# Tuning a nanobody against a MIB/HERC2 domain

The target is a MIB/HERC2 domain-containing protein from Eumetazoa, and the sequence used here may be just one domain of it.

Target sequence: MAMNLLGTRVVRGQDWEWGNQDGGEGFVGTVAQVGKDKKSPATAQLVYVQWDCGRKHDYRAGKQGKHDLRVFCLTNGGE

The binder is a 122-residue nanobody with three binding loops, CDR1, CDR2 and CDR3.

Starting design: QVQLVESGGGSVQPGESLRLSCQASGRTFSDMTMAWYRQAPGKQRELVARISRAGFKEYGDSAWGRFTISRDNTRNTVYLQMTSLNVEDTAVYYCNGELLLKNSPEGVAEYWGRGTQVTVSS

Modelled complex:
Amino acid sequence: MAMNLLGTRVVRGQDWEWGNQDGGEGFVGTVAQVGKDKKSPATAQLVYVQWDCGRKHDYRAGKQGKHDLRVFCLTNGGE
Amino acid sequence: QVQLVESGGGSVQPGESLRLSCQASGRTFSDMTMAWYRQAPGKQRELVARISRAGFKEYGDSAWGRFTISRDNTRNTVYLQMTSLNVEDTAVYYCNGELLLKNSPEGVAEYWGRGTQVTVSS
């Protein structure tokens, strides 16, 4: 999934610890850049997210089972 | 509680190069997104370059591939290498830091340096 994240629409994930950097729960951003986490290079990815609220920050994706973000989709419900 | 101190400003002639440095106090630099902004008299402050804590870089329109931002986490320092300077680059250059905070409502604390003057004139 590494390079396939570029341009992906995302929302805060289950491991989110960053307050309202995203504008609040349910707010959407776009992955603007993707790289590897030098501290955990085998499985972790780093993403630079442009939030629709105007902010940009980087986040760790997939690091040791932790996800700051999840893919935004208009799903039909929780299956 | 983070202090940011810029250095390396000065007067140069058009076409010359200058390297700015900004050193952060404390032990939180590796968790900070760092940036350079500039403001010329009578103009709004504008982003020159930003480097995330992970090293992702972003440049403002004014940089036009002439400027390079970099960071050295072992020295708590962010750099702006400026080349091909022209008179339009004359401004006060400000170091900016955004400390990313876990479990905080804002998620970030912002810090500014006092600025360093860059003057380009013949």

The target's site spans strand segments around Q33, Y48 and K56, plus a loop running from E17 to Q21. Residues are numbered sequentially along each chain, not by an antibody scheme.

All structures and binding effects here are computed, not measured. Each variant is built on, and compared with, the best design so far, called the baseline.

## 1. R53Y, K102Y and S104E

Applied to the starting design, these substitutions are predicted to disfavor binding. In the baseline, binder R53 in CDR2 forms a salt bridge with target D58. In CDR3, K102 rests against target W18, and S104 grazes W18 and G19. Tyrosine cannot keep the salt bridge, a plausible cost, but the variant has no reliable pose to confirm it.

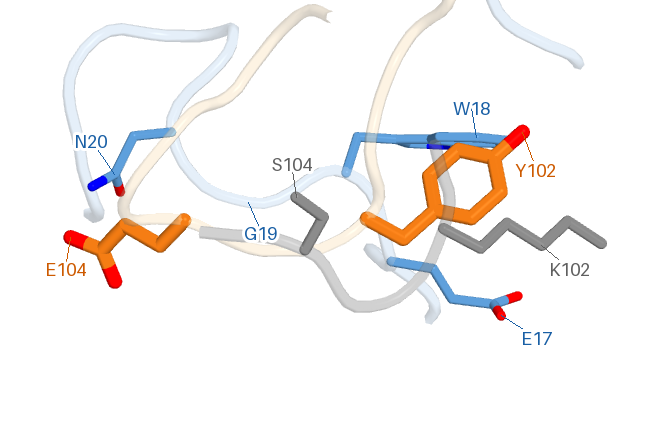
K102Y and S104E overlaid on the baseline pose near target E17 to N20, with old side chains gray, new ones orange and target residues blue. The close-ups each come from a single predicted structure, whose polar contacts are dashed; the description keeps to bonds found in a majority of the models.

## 2. E58G, K102R and G107D

With these substitutions, the modelled complex forms less readily. Glycine removes the salt bridge from binder E58 in CDR2 to target K56. Arginine keeps the charge at binder 102, while aspartate adds one where G107's backbone hydrogen-bonds to target Q21. The pose is uncertain, so the lost charge pair is only a suspect.

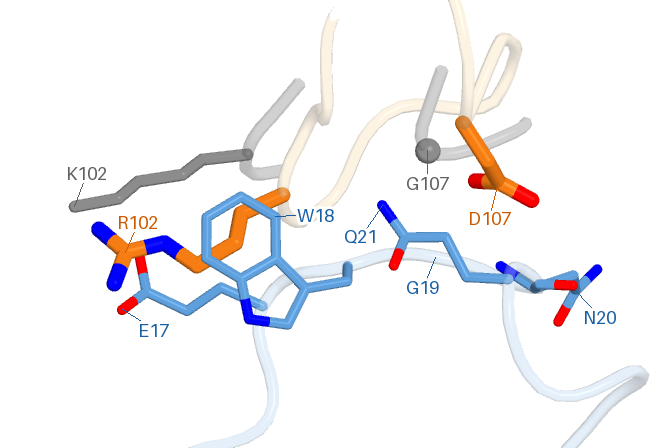
G107D and K102R overlaid on the baseline pose beside target E17 to Q21.

## 3. R53H, E58Y and K102H

This combination is predicted to be unfavorable for binding. It gives up the binder's salt bridges to both target D58 and target K56, and puts a mostly neutral histidine where lysine met target W18. Weaker electrostatic attraction could explain the result, though the new contacts cannot be established.

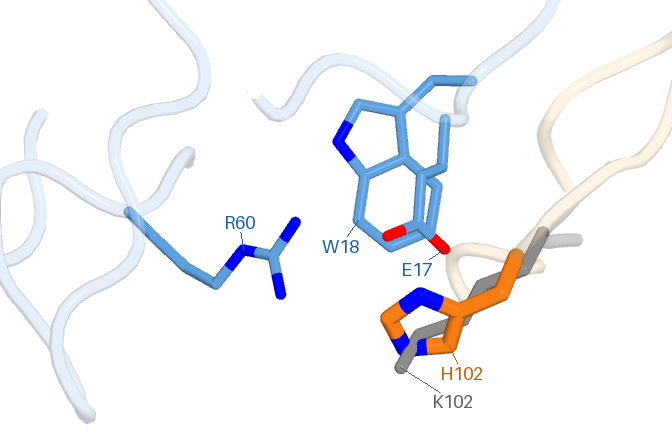
K102H with target E17, W18 and R60.

## 4. A54H, L100Q and G107V

This variant's predicted engagement with the target remains about steady. Binder H54 keeps alanine's backbone hydrogen bond to target D58, adds another bond to it and reaches target L46. In CDR3, Q100 only brushes target Q21 and H57, which leucine packed against, and V107 loses the bond to Q21. Gains and losses may cancel, and the baseline stays.

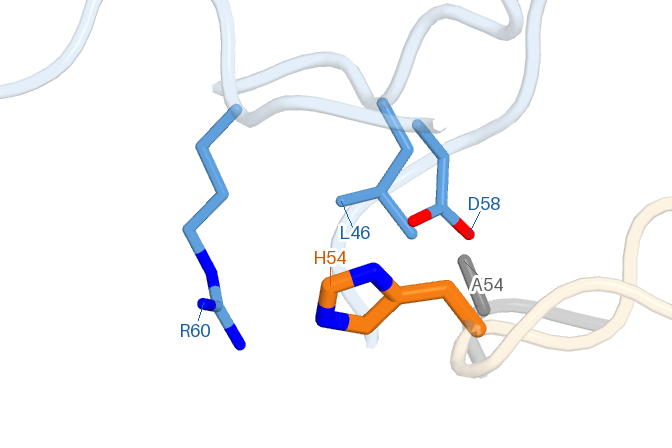
A54H with target L46, D58 and R60.

## 5. R53Q, P105M and G107I

Together, these substitutions disfavor binding in the prediction. Glutamine removes the charge facing target D58. Binder P105 and G107 hold target N20 and Q21 through backbone hydrogen bonds, so replacing rigid proline and flexible glycine might reshape CDR3. No dependable pose emerges to test either idea.

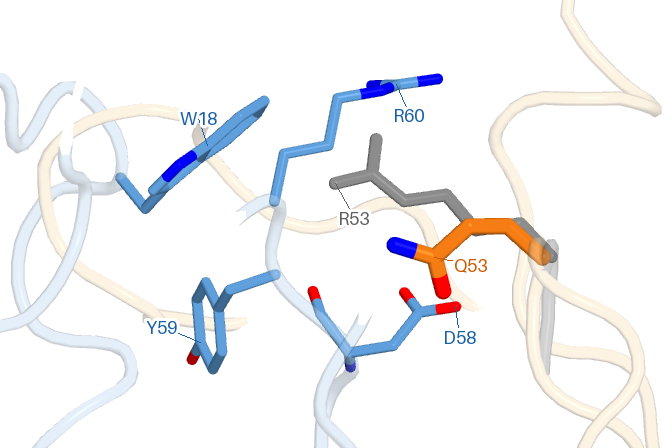
R53Q overlaid on the baseline pose near target W18, D58, Y59 and R60.

## 6. D31E, M32L and K57I

After these substitutions, the complex is predicted to form about as readily, and none is kept. Binder positions 31 and 32 in CDR1 make no lasting target contact before or after. Binder 57 bonds to target Q33 through its backbone, which isoleucine does just as lysine did.

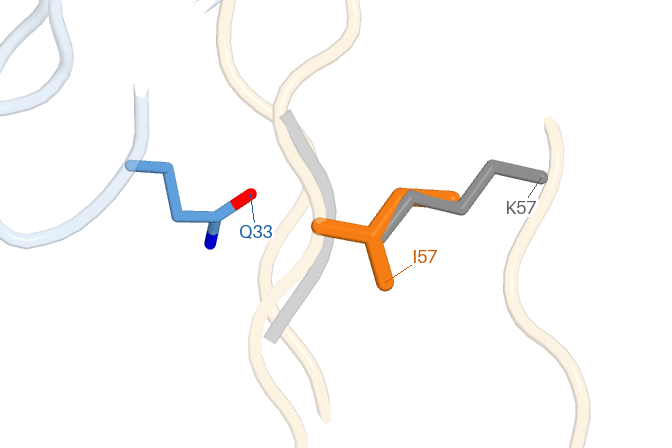
K57I beside target Q33.

## 7. A54I, K102Y and E106H

This set is computed to be unfavorable for binding. Branched isoleucine replaces a small residue tucked against target D58, and tyrosine replaces the lysine on target W18. Binder E106 only skimmed target N20 and Q21. The variant cannot be placed with confidence, and the old contacts identify no clear cause.

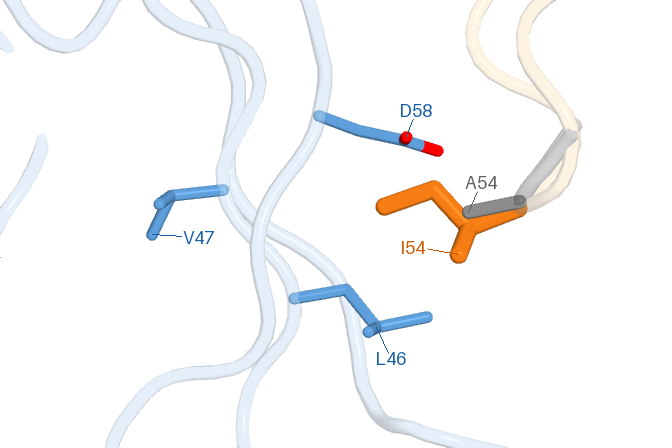
A54I overlaid on the baseline pose near target L46, V47 and D58.

## 8. S52W, A54H and L101W

Predicted engagement with the target fades for this variant. Binder S52 in CDR2 sits against target Y48 and hydrogen-bonds to target D58, whereas binder L101 hardly meets target E17 and W18. The new pose is unresolved, but A54H appeared in a neutral variant, so crowding by a tryptophan, particularly at 52, seems more likely.

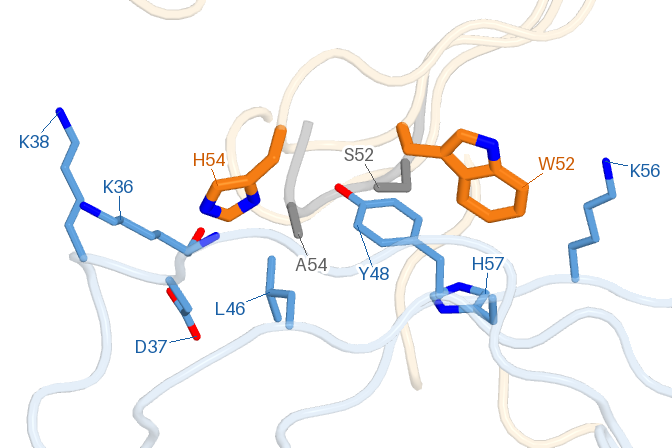
A54H and S52W with target residues including L46, Y48, K56 and H57.

## 9. S52N, L100I and P105R

Added to the baseline, these substitutions are expected to disfavor binding. Asparagine is polar like serine but needs more room beside target Y48 and D58. Isoleucine moves the branch point of the side chain lying on target Q21 and H57, and arginine removes proline's constraint near target N20. Without a trustworthy pose, these effects remain entangled.

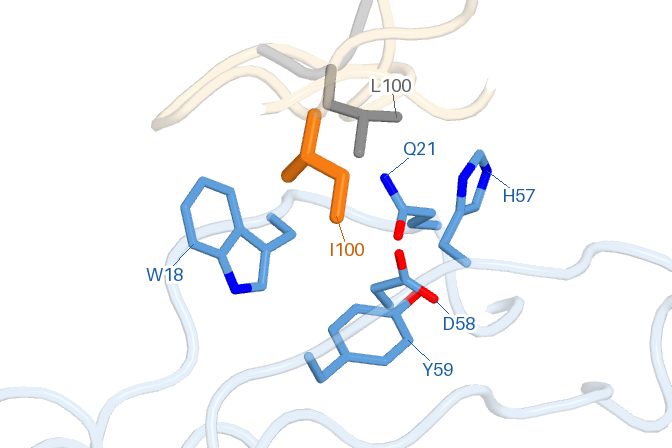
L100I with target W18, Q21 and H57 to Y59.

## 10. F56S, K102R and G107M

With these substitutions, the computed complex forms less readily. Binder F56 in CDR2 spreads across target Q33 to G35, L46 to Y48, and D58. Serine is too small and polar to cover that partly hydrophobic patch. This may matter more than the CDR3 changes near target W18 and Q21, although no convincing pose is found.

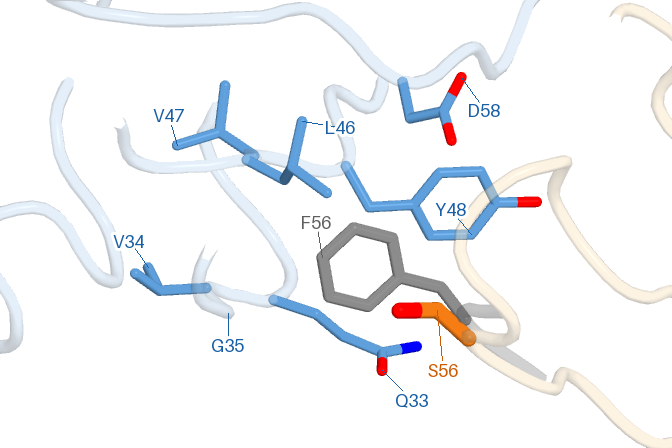
F56S overlaid on the baseline pose among target Q33 to G35, L46 to Y48, and D58.

## 11. T33S, E58D and E110D

This trio is predicted to be favorable for binding and becomes the baseline. Binder S33 in CDR1 lightly touches target K56 and H57, where threonine had no stable contact. Binder D58 keeps the salt bridge to target K56 with a shorter side chain, and binder 110 stays out of contact. These small differences do not clearly explain the gain.

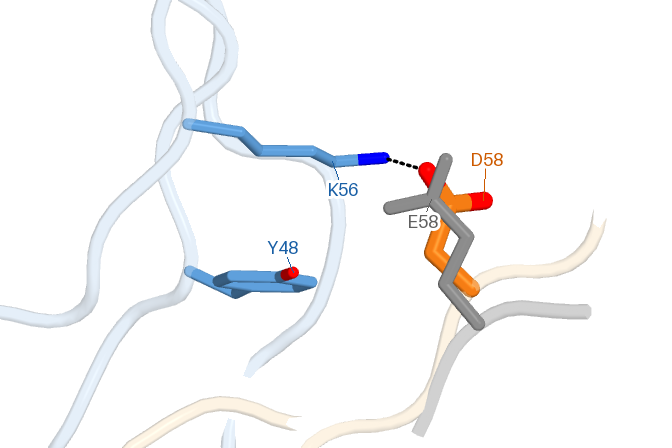
Binder E58D with target Y48 and K56.

## 12. S33P, S52L and F56I

This variant's modelled engagement fades sharply. Proline constrains the CDR1 backbone near target K56, leucine removes serine's hydroxyl from beside target D58, and isoleucine replaces the broad ring lying on target L46 to Y48. No reliable pose remains, perhaps because two CDR2 anchors change together.

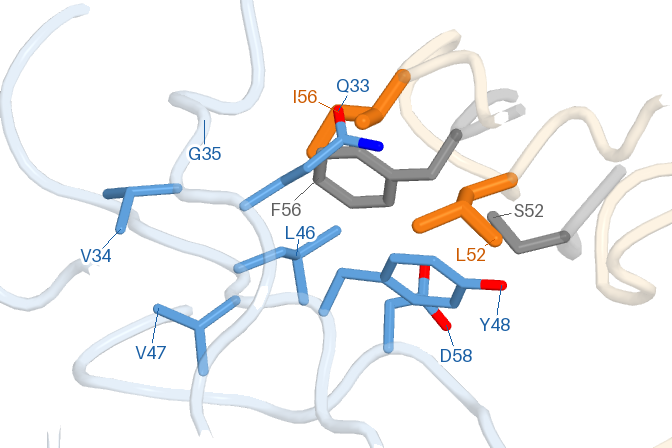
F56I and S52L with target Q33 to G35, L46 to Y48, and D58.

## 13. S52L, A54Q and P105S

Applied to the baseline, these substitutions strongly disfavor predicted binding. Two small binder residues that hydrogen-bond to target D58 both grow, and CDR3 loses its proline at target N20. The pose is again uncertain. Sharing S52L with the previous variant casts suspicion on that substitution without isolating it.

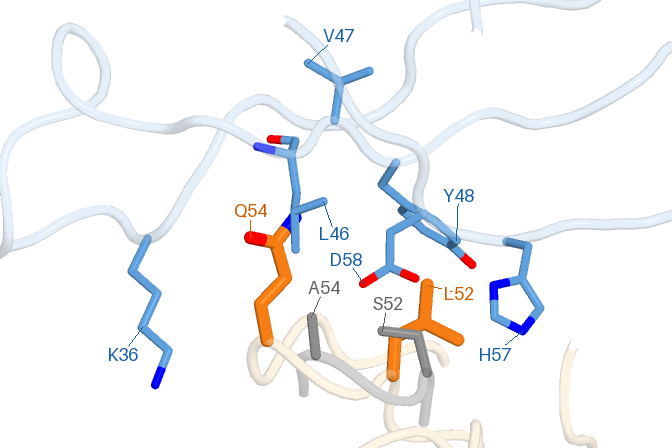
S52L and A54Q with target residues including L46, Y48, H57 and D58.

## 14. A54P, F56V and L101M

Upon these substitutions, the complex is predicted to form far less readily. Proline lacks the backbone NH that binder A54 can offer target D58, and valine covers much less of the target than phenylalanine. Binder L101 had only glancing contacts. The CDR2 changes are likelier causes, though there is no firm pose to inspect.

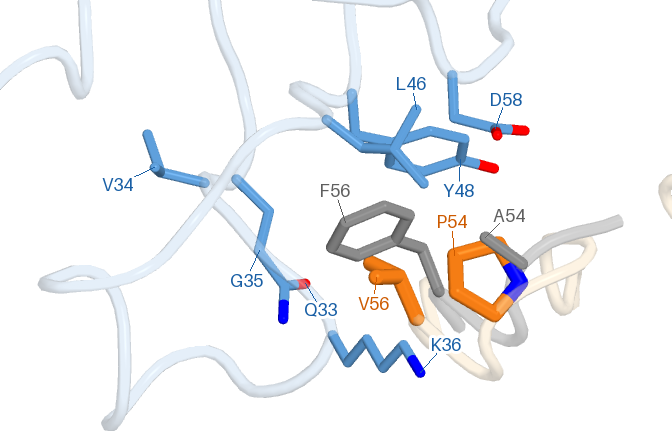
F56V and A54P with target residues including Q33, L46, Y48 and D58.

## 15. S33Q

S33Q is favorable for predicted binding and is carried forward. Where serine only brushed the target, glutamine hydrogen-bonds to the backbone of target K56. Binder R50 and binder D58 also gain hydrogen bonds to target Y48. As the sole change, S33Q earns the credit, probably because its longer side chain brings an amide within bonding distance.

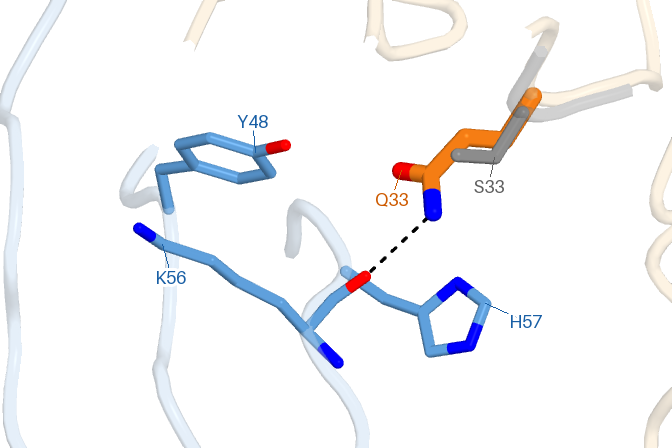
Binder S33Q with target Y48, K56 and H57.

## 16. S52R

The S52R variant's predicted engagement drops steeply, leaving no credible pose. Arginine might seem a natural partner for target D58, but serine already hydrogen-bonds to it while nestling against target Y48. Every larger residue tried here, whether aromatic, polar, aliphatic or charged, appears in a poorer variant, suggesting that space is tight.

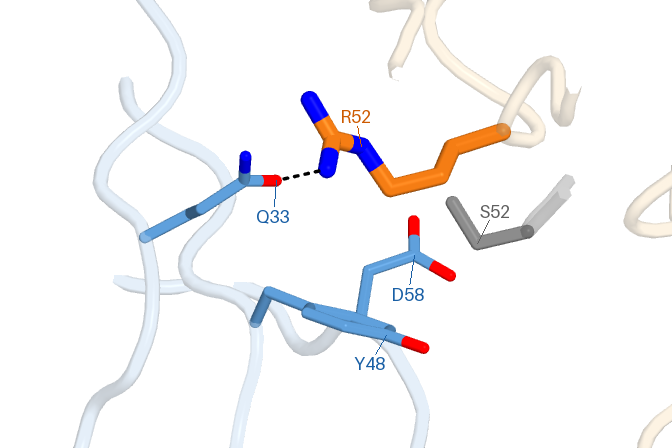
S52R with target Q33, Y48 and D58.

## 17. K57T, S104T and G107Y

Together, these substitutions are computed to favor binding, and all enter the baseline. Binder Y107 trades glycine's backbone bond for packing against target N20, Q21 and R55. T57 keeps the backbone bond to target Q33, and T104 only grazes target G19. Binder A54 and F56 now reach target T43, while binder D58 loses its bond to target Y48. Broader packing may account for the gain.

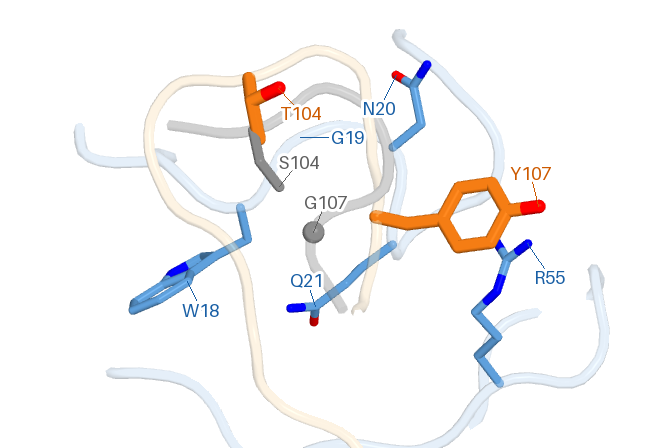
G107Y and S104T with target W18 to Q21 and R55.

## 18. R50E, Y107G and A109I

With these substitutions, the modelled complex forms more readily, and all three are kept. Binder R50 in CDR2 held a positive charge close to target K56. Glutamate turns that likely repulsion into a salt bridge and still hydrogen-bonds to target Y48. G107 gives up tyrosine's packing but regains its bond to target Q21, and I109 makes no steady contact.

Elsewhere, binder Q33 bonds to target Y48, binder E98 and V108 engage target R55, and binder D58 stops packing against Y48. The charge reversal is an appealing explanation, but it is not tested alone.

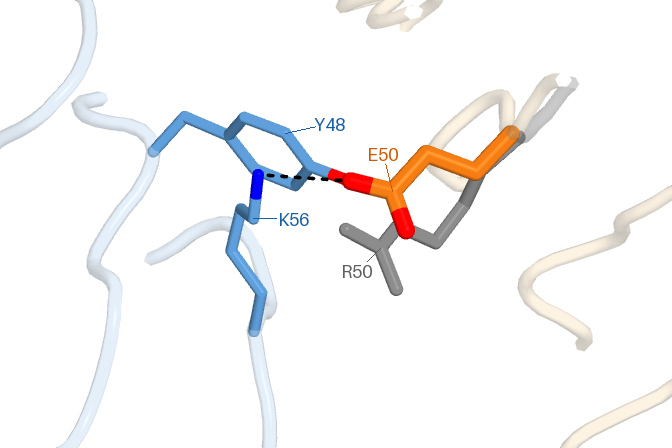
R50E with target Y48 and K56.

## The final design

Variant 18 is the best overall, with a confidently modelled interface and far better predicted binding than the start. Its net substitutions are T33Q, R50E, K57T, E58D, S104T, A109I and E110D.

Final sequence: QVQLVESGGGSVQPGESLRLSCQASGRTFSDMQMAWYRQAPGKQRELVAEISRAGFTDYGDSAWGRFTISRDNTRNTVYLQMTSLNVEDTAVYYCNGELLLKNTPEGVIDYWGRGTQVTVSS

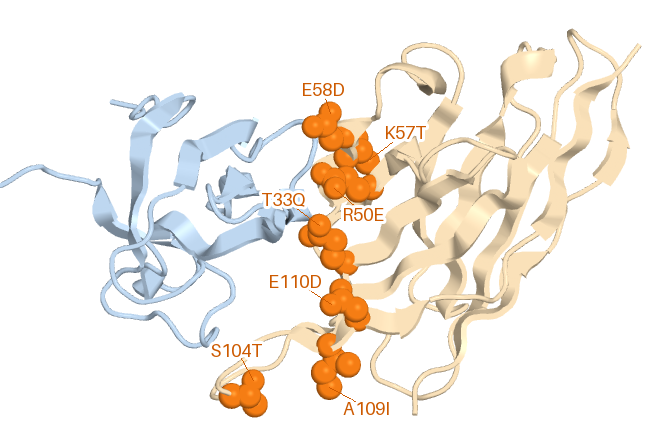
The final complex, with the target pale blue, the binder pale orange and side chains that differ from the start as orange spheres.

## What this target wants

The predictions favor a CDR2 with a small hydroxyl side chain at 52, a broad aromatic at 56 covering the patch around target L46 to Y48, and a positive charge at 53 facing target D58. Position 54 needs its backbone bond preserved, while 57 tolerates varied side chains.

The target's basic residues favor acidic partners: binder E50 and D58 for target K56, and binder E98 and D110 for target R55. Glutamine at binder 33 reaches target Y48 and the K56 backbone. In CDR3, binder L100 and K102 pack against target H57 and W18, while N103, P105 and G107 hold the target loop through backbone bonds.

The predictions argue against bulk at 52, shrinking F56, proline at 54, dropping the salt bridges and placing positive charge beside target K56. Only S33Q and S52R are tested singly, so the other preferences are inferred from combinations and modelled contacts.